User: What surface of the target, a bacterial oligoribonuclease, does this 74-residue minibinder cover?

Target: MADELKLVWIDLEMTGLDPDVDSILEIACIITGPDLEPLDQYEAVIKTSNEQLAKMNDFVRDMHTRNGLLERVKQAETTIEEAQAKTLDLVKRHCAEREGVLAGNSIHQDRRFLYRYMPQLEAWLHYRQVDVSSFKLLARAWYPDLAKYGKADKDHTALADIKESINELRYYREHILR

Starting binder: MSLEEMAEFLKAEIEKMVEKGYSEEEVRAQVQYLVRFFFKYYGSGPDEEDKEDEMYEELIKYLKDLLEKRKASQ

Here is the predicted structure of the unmutated complex.
Amino acid sequence: MADELKLVWIDLEMTGLDPDVDSILEIACIITGPDLEPLDQYEAVIKTSNEQLAKMNDFVRDMHTRNGLLERVKQAETTIEEAQAKTLDLVKRHCAEREGVLAGNSIHQDRRFLYRYMPQLEAWLHYRQVDVSSFKLLARAWYPDLAKYGKADKDHTALADIKESINELRYYREHILR
Amino acid sequence: MSLEEMAEFLKAEIEKMVEKGYSEEEVRAQVQYLVRFFFKYYGSGPDEEDKEDEMYEELIKYLKDLLEKRKASQ
Repeated sequence: MADELKLVWIDLEMTGLDPDVDSILEIACIITGPDLEPLDQYEAVIKTSNEQLAKMNDFVRDMHTRNGLLERVKQAETTIEEAQAKTLDLVKRHCAEREGVLAGNSIHQDRRFLYRYMPQLEAWLHYRQVDVSSFKLLARAWYPDLAKYGKADKDHTALADIKESINELRYYREHILR
Repeated sequence: MSLEEMAEFLKAEIEKMVEKGYSEEEVRAQVQYLVRFFFKYYGSGPDEEDKEDEMYEELIKYLKDLLEKRKASQ
């Protein structure tokens, strides 16, 4: 097969971890091939109603206030529908229907939100996924003497978080999968 | 926010929940949720998961101590 694996890296920032009551505040997406080099990217902060923002508990609200996300959300004009459409356009430029494989850290949590709030994007992705946290767990269990991956920088954006997840997967490729 | 500041913030959250009458099980679930949320955003370094576990255990110990004190006051 001439086609190579295409990874659709997504990170979401949310009002909480329950897609039944919480909303997406930011989406970032990076496309890579199997070499893990970025091919394309998109990011948007999503306009979110005051009603939905009020559902955040005080702790989550304080976190998003301190990292600056709530101020960016207050100024955001991109709707969730527009963010889905633009993310989907990005994925379609690189992937055929159901070809792009969702990737990230604890990516199953993000996928629950995509299913609920960006169903057209979710439906375009392959049903399988690559979860960097799976490699983290197995590396700790099977290679206890291997130095743990440490994130070098905690930039409070979804795009920066994806770049760290890619770097973490590179670490495992170099140290436990080769 | 430092790990110490976060732990103190979460202890205050625990106190609010206990005062509102949440069960120990409900408070434990919320503590686990918030600790995971914090480490998603502020976790760093090679021992991140160990620090997350340590914070969770510290907060659960705090909860148990708080509940025991309230029983002694009845």

Model: The site spans several helices, part of a strand and the loops around them, with both hydrophobic and charged side chains. Every structure and effect here is computed, and none has been confirmed by experiment. The starting binder, our first baseline, has no reliable placement on the target. Each mutant is built on and compared with the baseline, the best design so far.

User: What does Tyr33His + Leu34Glu + Lys40Ile do to the binder?

Model: It ranks about the same. All three changes lie in the binder's second helix, and with no dependable pose before or after, there are no contacts to interpret.

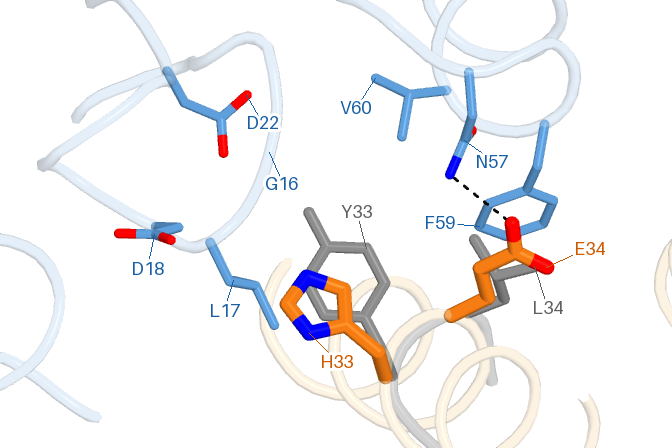
Tyr33His and Leu34Glu near target Leu17, Phe59 and Val60, with old side chains gray, new ones orange and target residues blue. The close-ups each come from a single predicted structure, whose polar contacts are dashed; the text goes by what most predictions agree on, which may be fewer bonds.

User: And Tyr42Met, in the same helix?

Model: Computed binding is unchanged. The flexible, nonpolar Met42 rests against target Met63, but that contact brings no advantage.

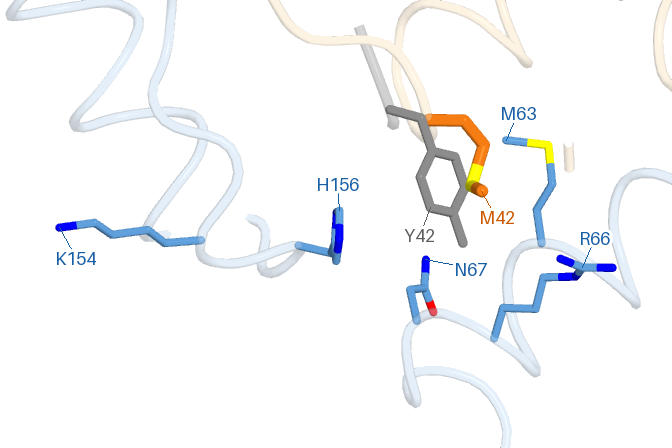
Tyr42Met near target Met63, Asn67 and His156.

User: What about Met6Gln + Tyr33Met + Leu34Val?

Model: The calculation is indifferent. Binder Gln6, in the first helix, and Val34 lie against target Phe59, while Met33 meets target Gly16, Leu17 and Val60. The mutant finds a hydrophobic patch without outranking the baseline.

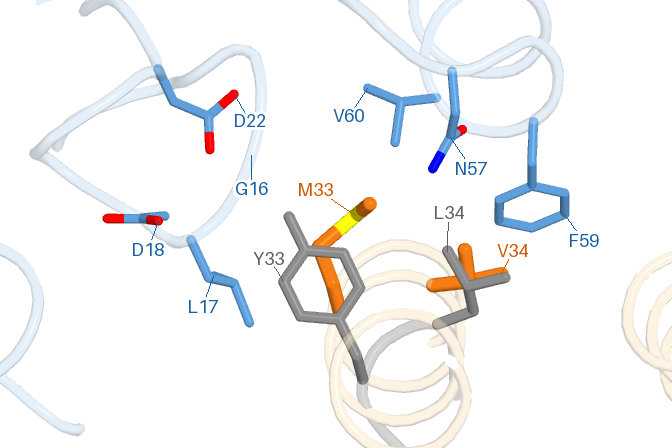
Tyr33Met and Leu34Val near target Gly16, Leu17, Phe59 and Val60.

User: How does Arg36Gln + Tyr42Arg fare?

Model: It ranks level with the baseline. In the binder's second helix, Gln36 hydrogen-bonds to target Gln109, and Arg42 only grazes target His156.

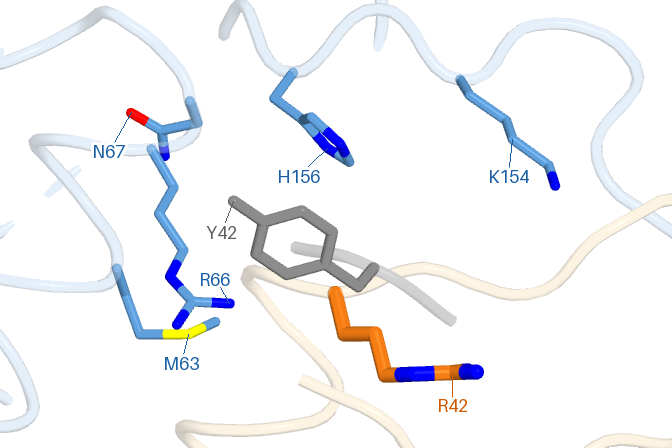
Tyr42Arg near target Met63, Arg66 and His156.

User: What happens with Phe39Tyr?

Model: Computed binding stays put. The change adds a hydroxyl to a ring in the second helix, and the binder's placement remains uncertain. The starting sequence is still the baseline.

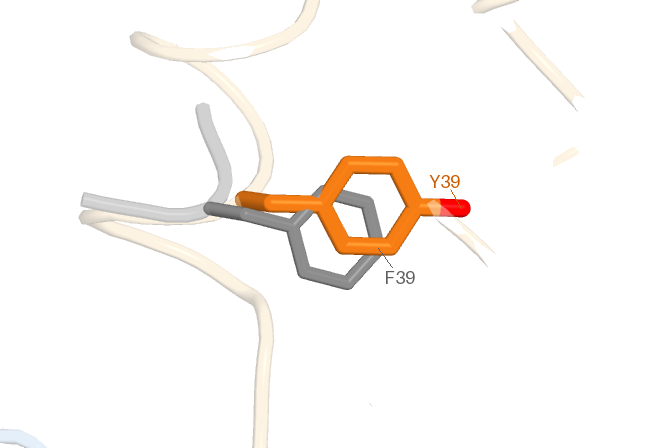
Phe39Tyr, with no target residue close enough to draw.

User: And Arg36Thr + Tyr41Gln?

Model: This mutant ranks better and becomes the baseline. The binder now has a defined pose, with Thr36 against target Leu17. Binder Gln41 lies against target Glu13 and hydrogen-bonds to the backbone of target Leu12 and Met14. Smaller side chains may let the second helix settle closer, and an amide suits exposed backbone, but neither change can be credited alone.

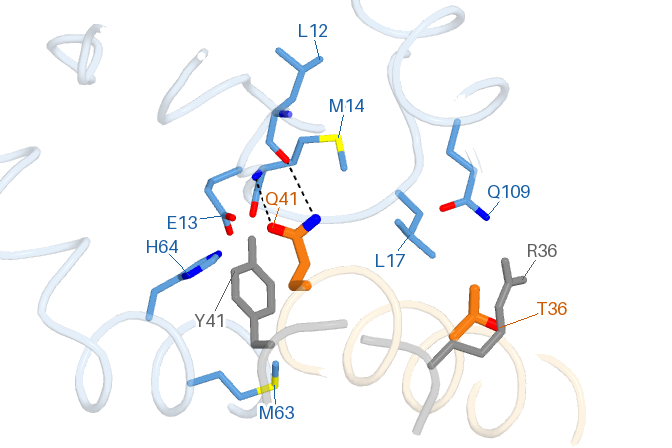
Tyr41Gln and Arg36Thr near target Leu12, Glu13, Met14 and Leu17.

User: What does Glu5Gln + Glu48Lys do?

Model: It leaves the ranking about where it was. Binder Glu5, in the first helix, had a salt bridge to target Arg66, and Glu48, in the third, brushed target Lys136. Neither replacement keeps a steady contact, so these peripheral interactions seem dispensable.

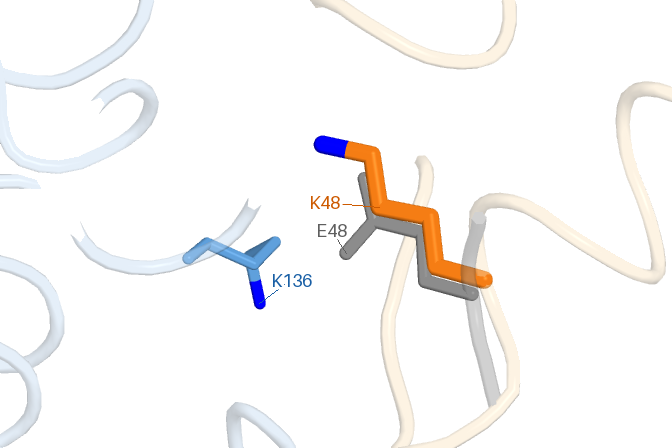
Glu48Lys near target Lys136.

User: How about Tyr33His + Asp50Lys?

Model: Computed binding goes down, and the pose becomes unreliable. Binder Tyr33 had covered target Gly16 and Leu17, with hydrogen bonds to the Leu17 backbone and Asp22. Binder Asp50, in the third helix, had salt bridges to target Arg140 and Lys148. A lysine could be repelled there, and histidine offers less hydrophobic surface, so either change might be responsible.

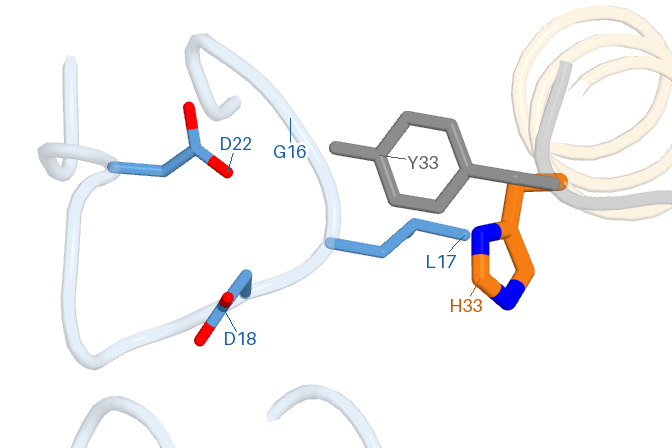
Tyr33His near target Gly16, Leu17 and Asp22, with the mutant laid onto the earlier design's pose.

User: And Gln30Tyr + Leu34Val + Gly45Gln?

Model: The mutant is neither favored nor disfavored. Binder Tyr30 skims target Asn57, as glutamine did, and also Phe59. Val34 keeps leucine's contact with that Phe59. In the loop after the binder's second helix, Gln45 leans on target Lys151, which glycine only brushed. None of these changes is kept.

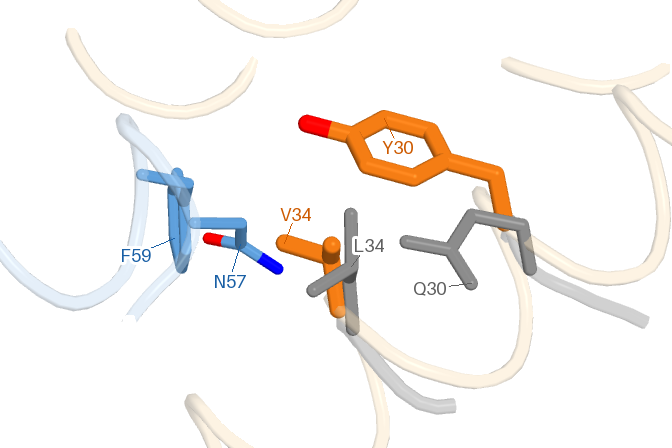
Leu34Val and Gln30Tyr near target Asn57 and Phe59.

User: What comes of Tyr33Phe + Glu49Asp?

Model: Computed binding goes up, and both changes carry forward. Binder Phe33 gives up tyrosine's hydrogen bonds but still covers target Gly16 and Leu17 and adds Val60, nonpolar surroundings that suit a plain ring. In the third helix, the shorter Asp49 moves its salt bridge from target Arg140 to Lys136. Binder Phe37 also shifts toward target His64, and binder Lys40 gains a hydrogen bond to the backbone of target Leu12. The improvement belongs to the pair.

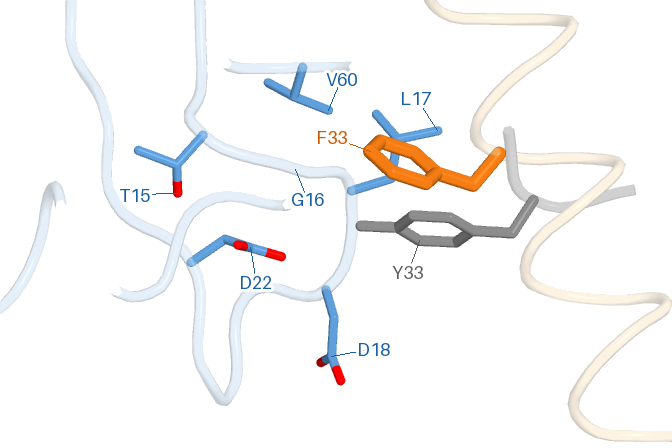
Tyr33Phe near target Gly16, Leu17, Asp22 and Val60.

User: What does Phe39Tyr do on this baseline?

Model: Here it ranks worse. Binder Phe39 made only glancing contact with target Lys151, and Tyr39 has no steady partner. Elsewhere, binder Phe33 loses target Val60, and binder Phe37 trades target His64 for Gly16 and Leu17. The cost may come from this resettling, which would not have shown earlier, when there was no reliable pose to disturb.

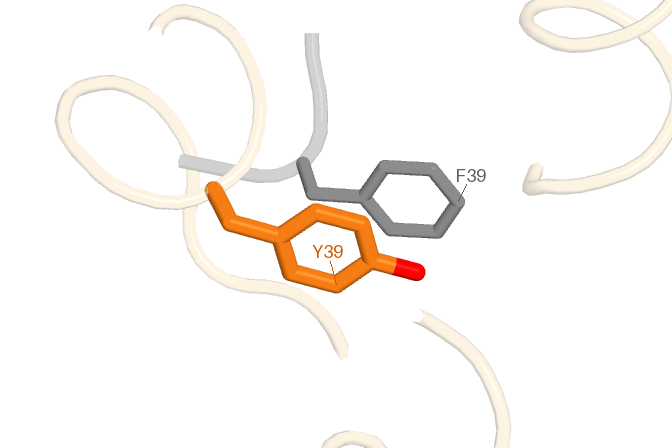
Phe39Tyr, with no target residue within drawing range.

User: And Phe37Ala + Lys40His?

Model: The calculation disfavors it and no longer places the binder dependably. Binder Phe37 had nestled against target Val60, Met63 and His64. Binder Lys40 had salt bridges to target Asp11, Glu13 and Asp161, plus hydrogen bonds with target Leu12 and Lys151. Alanine is probably too small for the first site, and histidine too short and weakly charged for the second, though their effects cannot be separated.

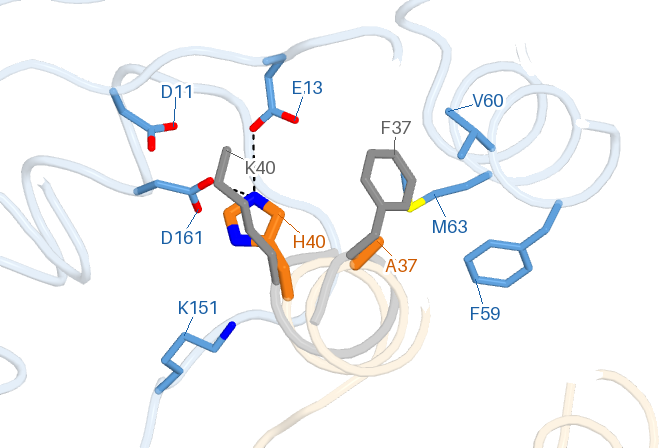
Lys40His and Phe37Ala near target Asp11, Glu13, Val60, Met63 and Asp161.

User: How does Ser44Pro + Glu48Asp rank?

Model: Worse than the baseline. Binder Ser44, in the loop, lay against target Asp153, whereas Pro44 just brushes target Lys151 and Glu164. Asp48 loses glutamate's faint contact with that Lys151. Binder Lys40 also swaps target Leu12 and Glu13 for Asn105 and Asp110. A stiffer loop might displace that lysine, but proline is not tested alone.

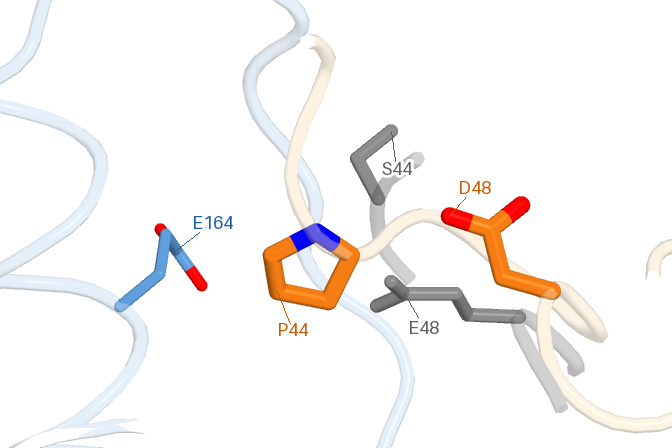
Ser44Pro and Glu48Asp near target Glu164, with the old binder laid onto the new pose.

User: What about Leu34Met + Glu48Phe?

Model: Computed binding holds steady, although the pose shifts. Binder Met34 touches target Phe59 as leucine did, and Phe48 finds no lasting partner. Binder Phe9 gains target Asp62, Met63 and Arg66, while binder Met6 loses target Phe59 and binder Phe37 loses target Met63. These gains and losses may cancel.

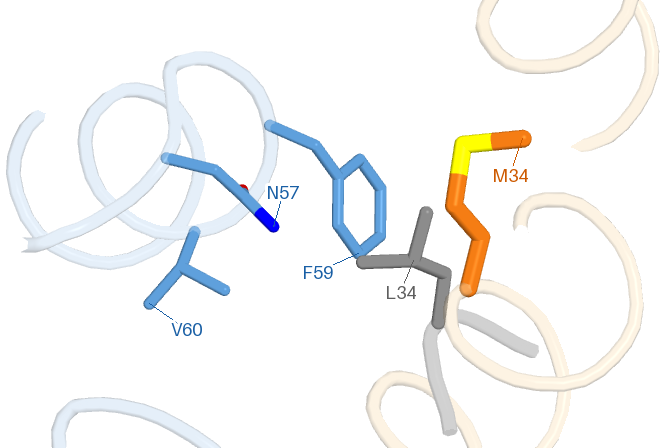
Leu34Met near target Asn57, Phe59 and Val60.

User: And Lys40Glu?

Model: It ranks worse. The binder lysine's salt bridges to target Asp11, Glu13 and Asp161 vanish, and Glu40 keeps only a light touch on target Lys151. As a lone change, this is good evidence that the acidic cluster prefers a positive partner. Lys40Ile probably went unpenalized earlier because the starting design had no settled pose to lose.

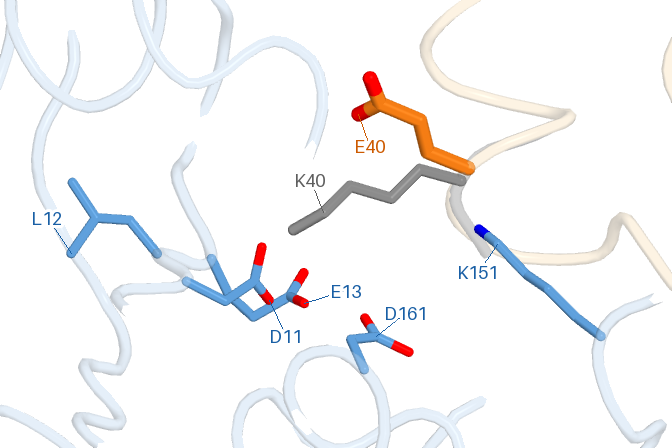
Lys40Glu near target Asp11, Glu13, Lys151 and Asp161.

User: What does Met6Ala + Leu34Met + Phe37Leu do?

Model: Computed binding goes up sharply, making this the baseline. Binder Ala6 mostly withdraws from target Phe59, Met34 stays against it, and Leu37 keeps phenylalanine's contacts with target Val60, Met63 and His64. In the first helix, binder Phe9 gains target Asp62, and binder Glu13 settles against target Asn57 and Asp58 while losing its hydrogen bond to Asn57.

Less bulk at positions 6 and 37 may let the helices seat better, though the contacts hardly explain so large a gain. Leu34Met made no difference alongside Glu48Phe, and none of the three is isolated.

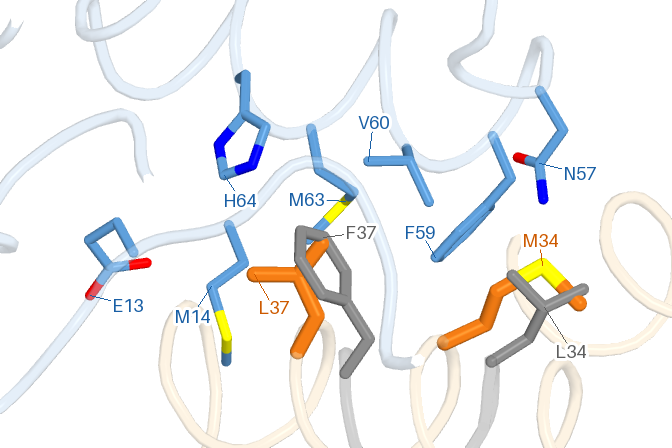
Phe37Leu and Leu34Met near target Phe59, Val60, Met63 and His64.

User: How about Lys16Asn + Phe33Trp + Pro46Asn?

Model: That mutant ranks far worse. In the binder's first helix, Asn16 loses lysine's salt bridge to target Asp58. Binder Trp33 still touches target Met14 and Leu17 but loses Thr15, Gly16 and Val60, suggesting the larger ring fits poorly. In the binder's loop, proline's contacts with target Lys148 and Gly150 give way to a hydrogen bond to the Gly150 backbone. Any of the three could contribute to the drop.

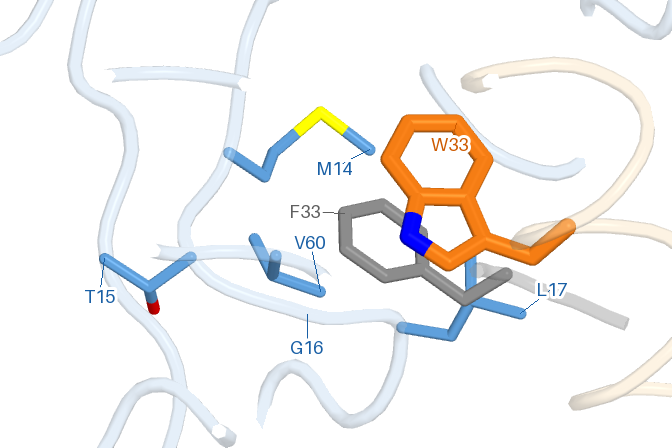
Phe33Trp near target Met14, Gly16, Leu17 and Val60.

User: And Met17Tyr?

Model: The calculation favors it, and it is kept. Binder Met17, in the first helix, had no steady target contact, whereas Tyr17 hydrogen-bonds to target Asn57. A long, rigid side chain with a polar tip plausibly suits that reach. Binder Gln30 also gains target Leu17, while binder Phe33 lets go of target Met14 and Thr15.

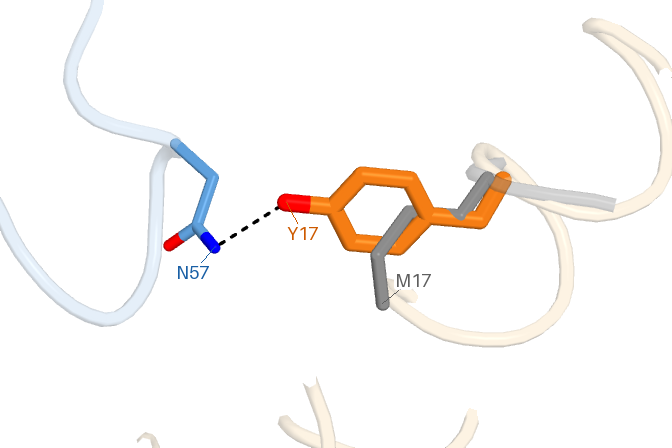
Met17Tyr near target Asn57.

User: Which design is best overall?

Model: The one just described, which ranks far better than the start and has a confidently predicted interface. It carries Met6Ala + Met17Tyr + Tyr33Phe + Leu34Met + Arg36Thr + Phe37Leu + Tyr41Gln + Glu49Asp.

Final binder: MSLEEAAEFLKAEIEKYVEKGYSEEEVRAQVQFMVTLFFKQYGSGPDEDDKEDEMYEELIKYLKDLLEKRKASQ

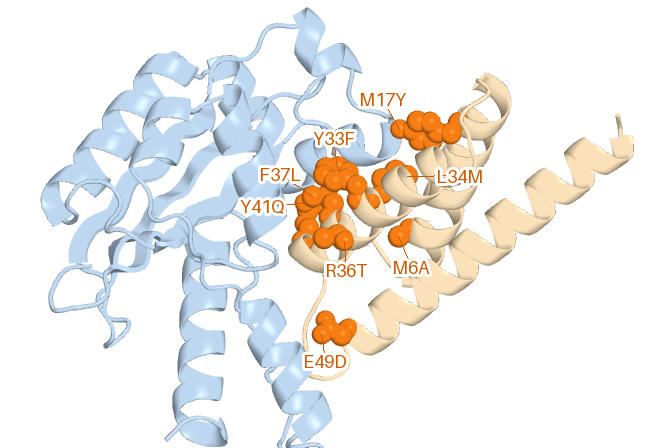
The whole final complex, with the target pale blue, the binder pale orange and side chains that differ from the start as orange spheres.

User: So what does this target want from a binder?

Model: The predictions favor a hydrophobic center flanked by matched charges. Binder Phe9, Leu10, Met34 and Phe38 gather around target Phe59. Binder Phe33 covers target Gly16, Leu17 and Val60, and binder Leu37 meets target Val60, Met63 and His64. Phenylalanine at 33 and a medium-sized nonpolar residue at 37 fare best, although both arrived with other changes.

Single changes support a positive residue at binder position 40, facing target Asp11, Glu13 and Asp161, and a tyrosine at 17, reaching target Asn57. The final model also pairs binder Lys16 with target Asp58, binder Asp49 with target Lys136 and Arg140, and binder Asp50 with target Lys148. Binder Gln41 supplies hydrogen bonds, now to target Met63, Asn67 and His156.

The predictions argue against glutamate at binder position 40 and tyrosine at 39. More tentatively, since these come from combined changes, they disfavor histidine or tryptophan at 33, alanine at 37, lysine at 50, losing Lys16, and adding or removing proline in the loop at 44 and 46.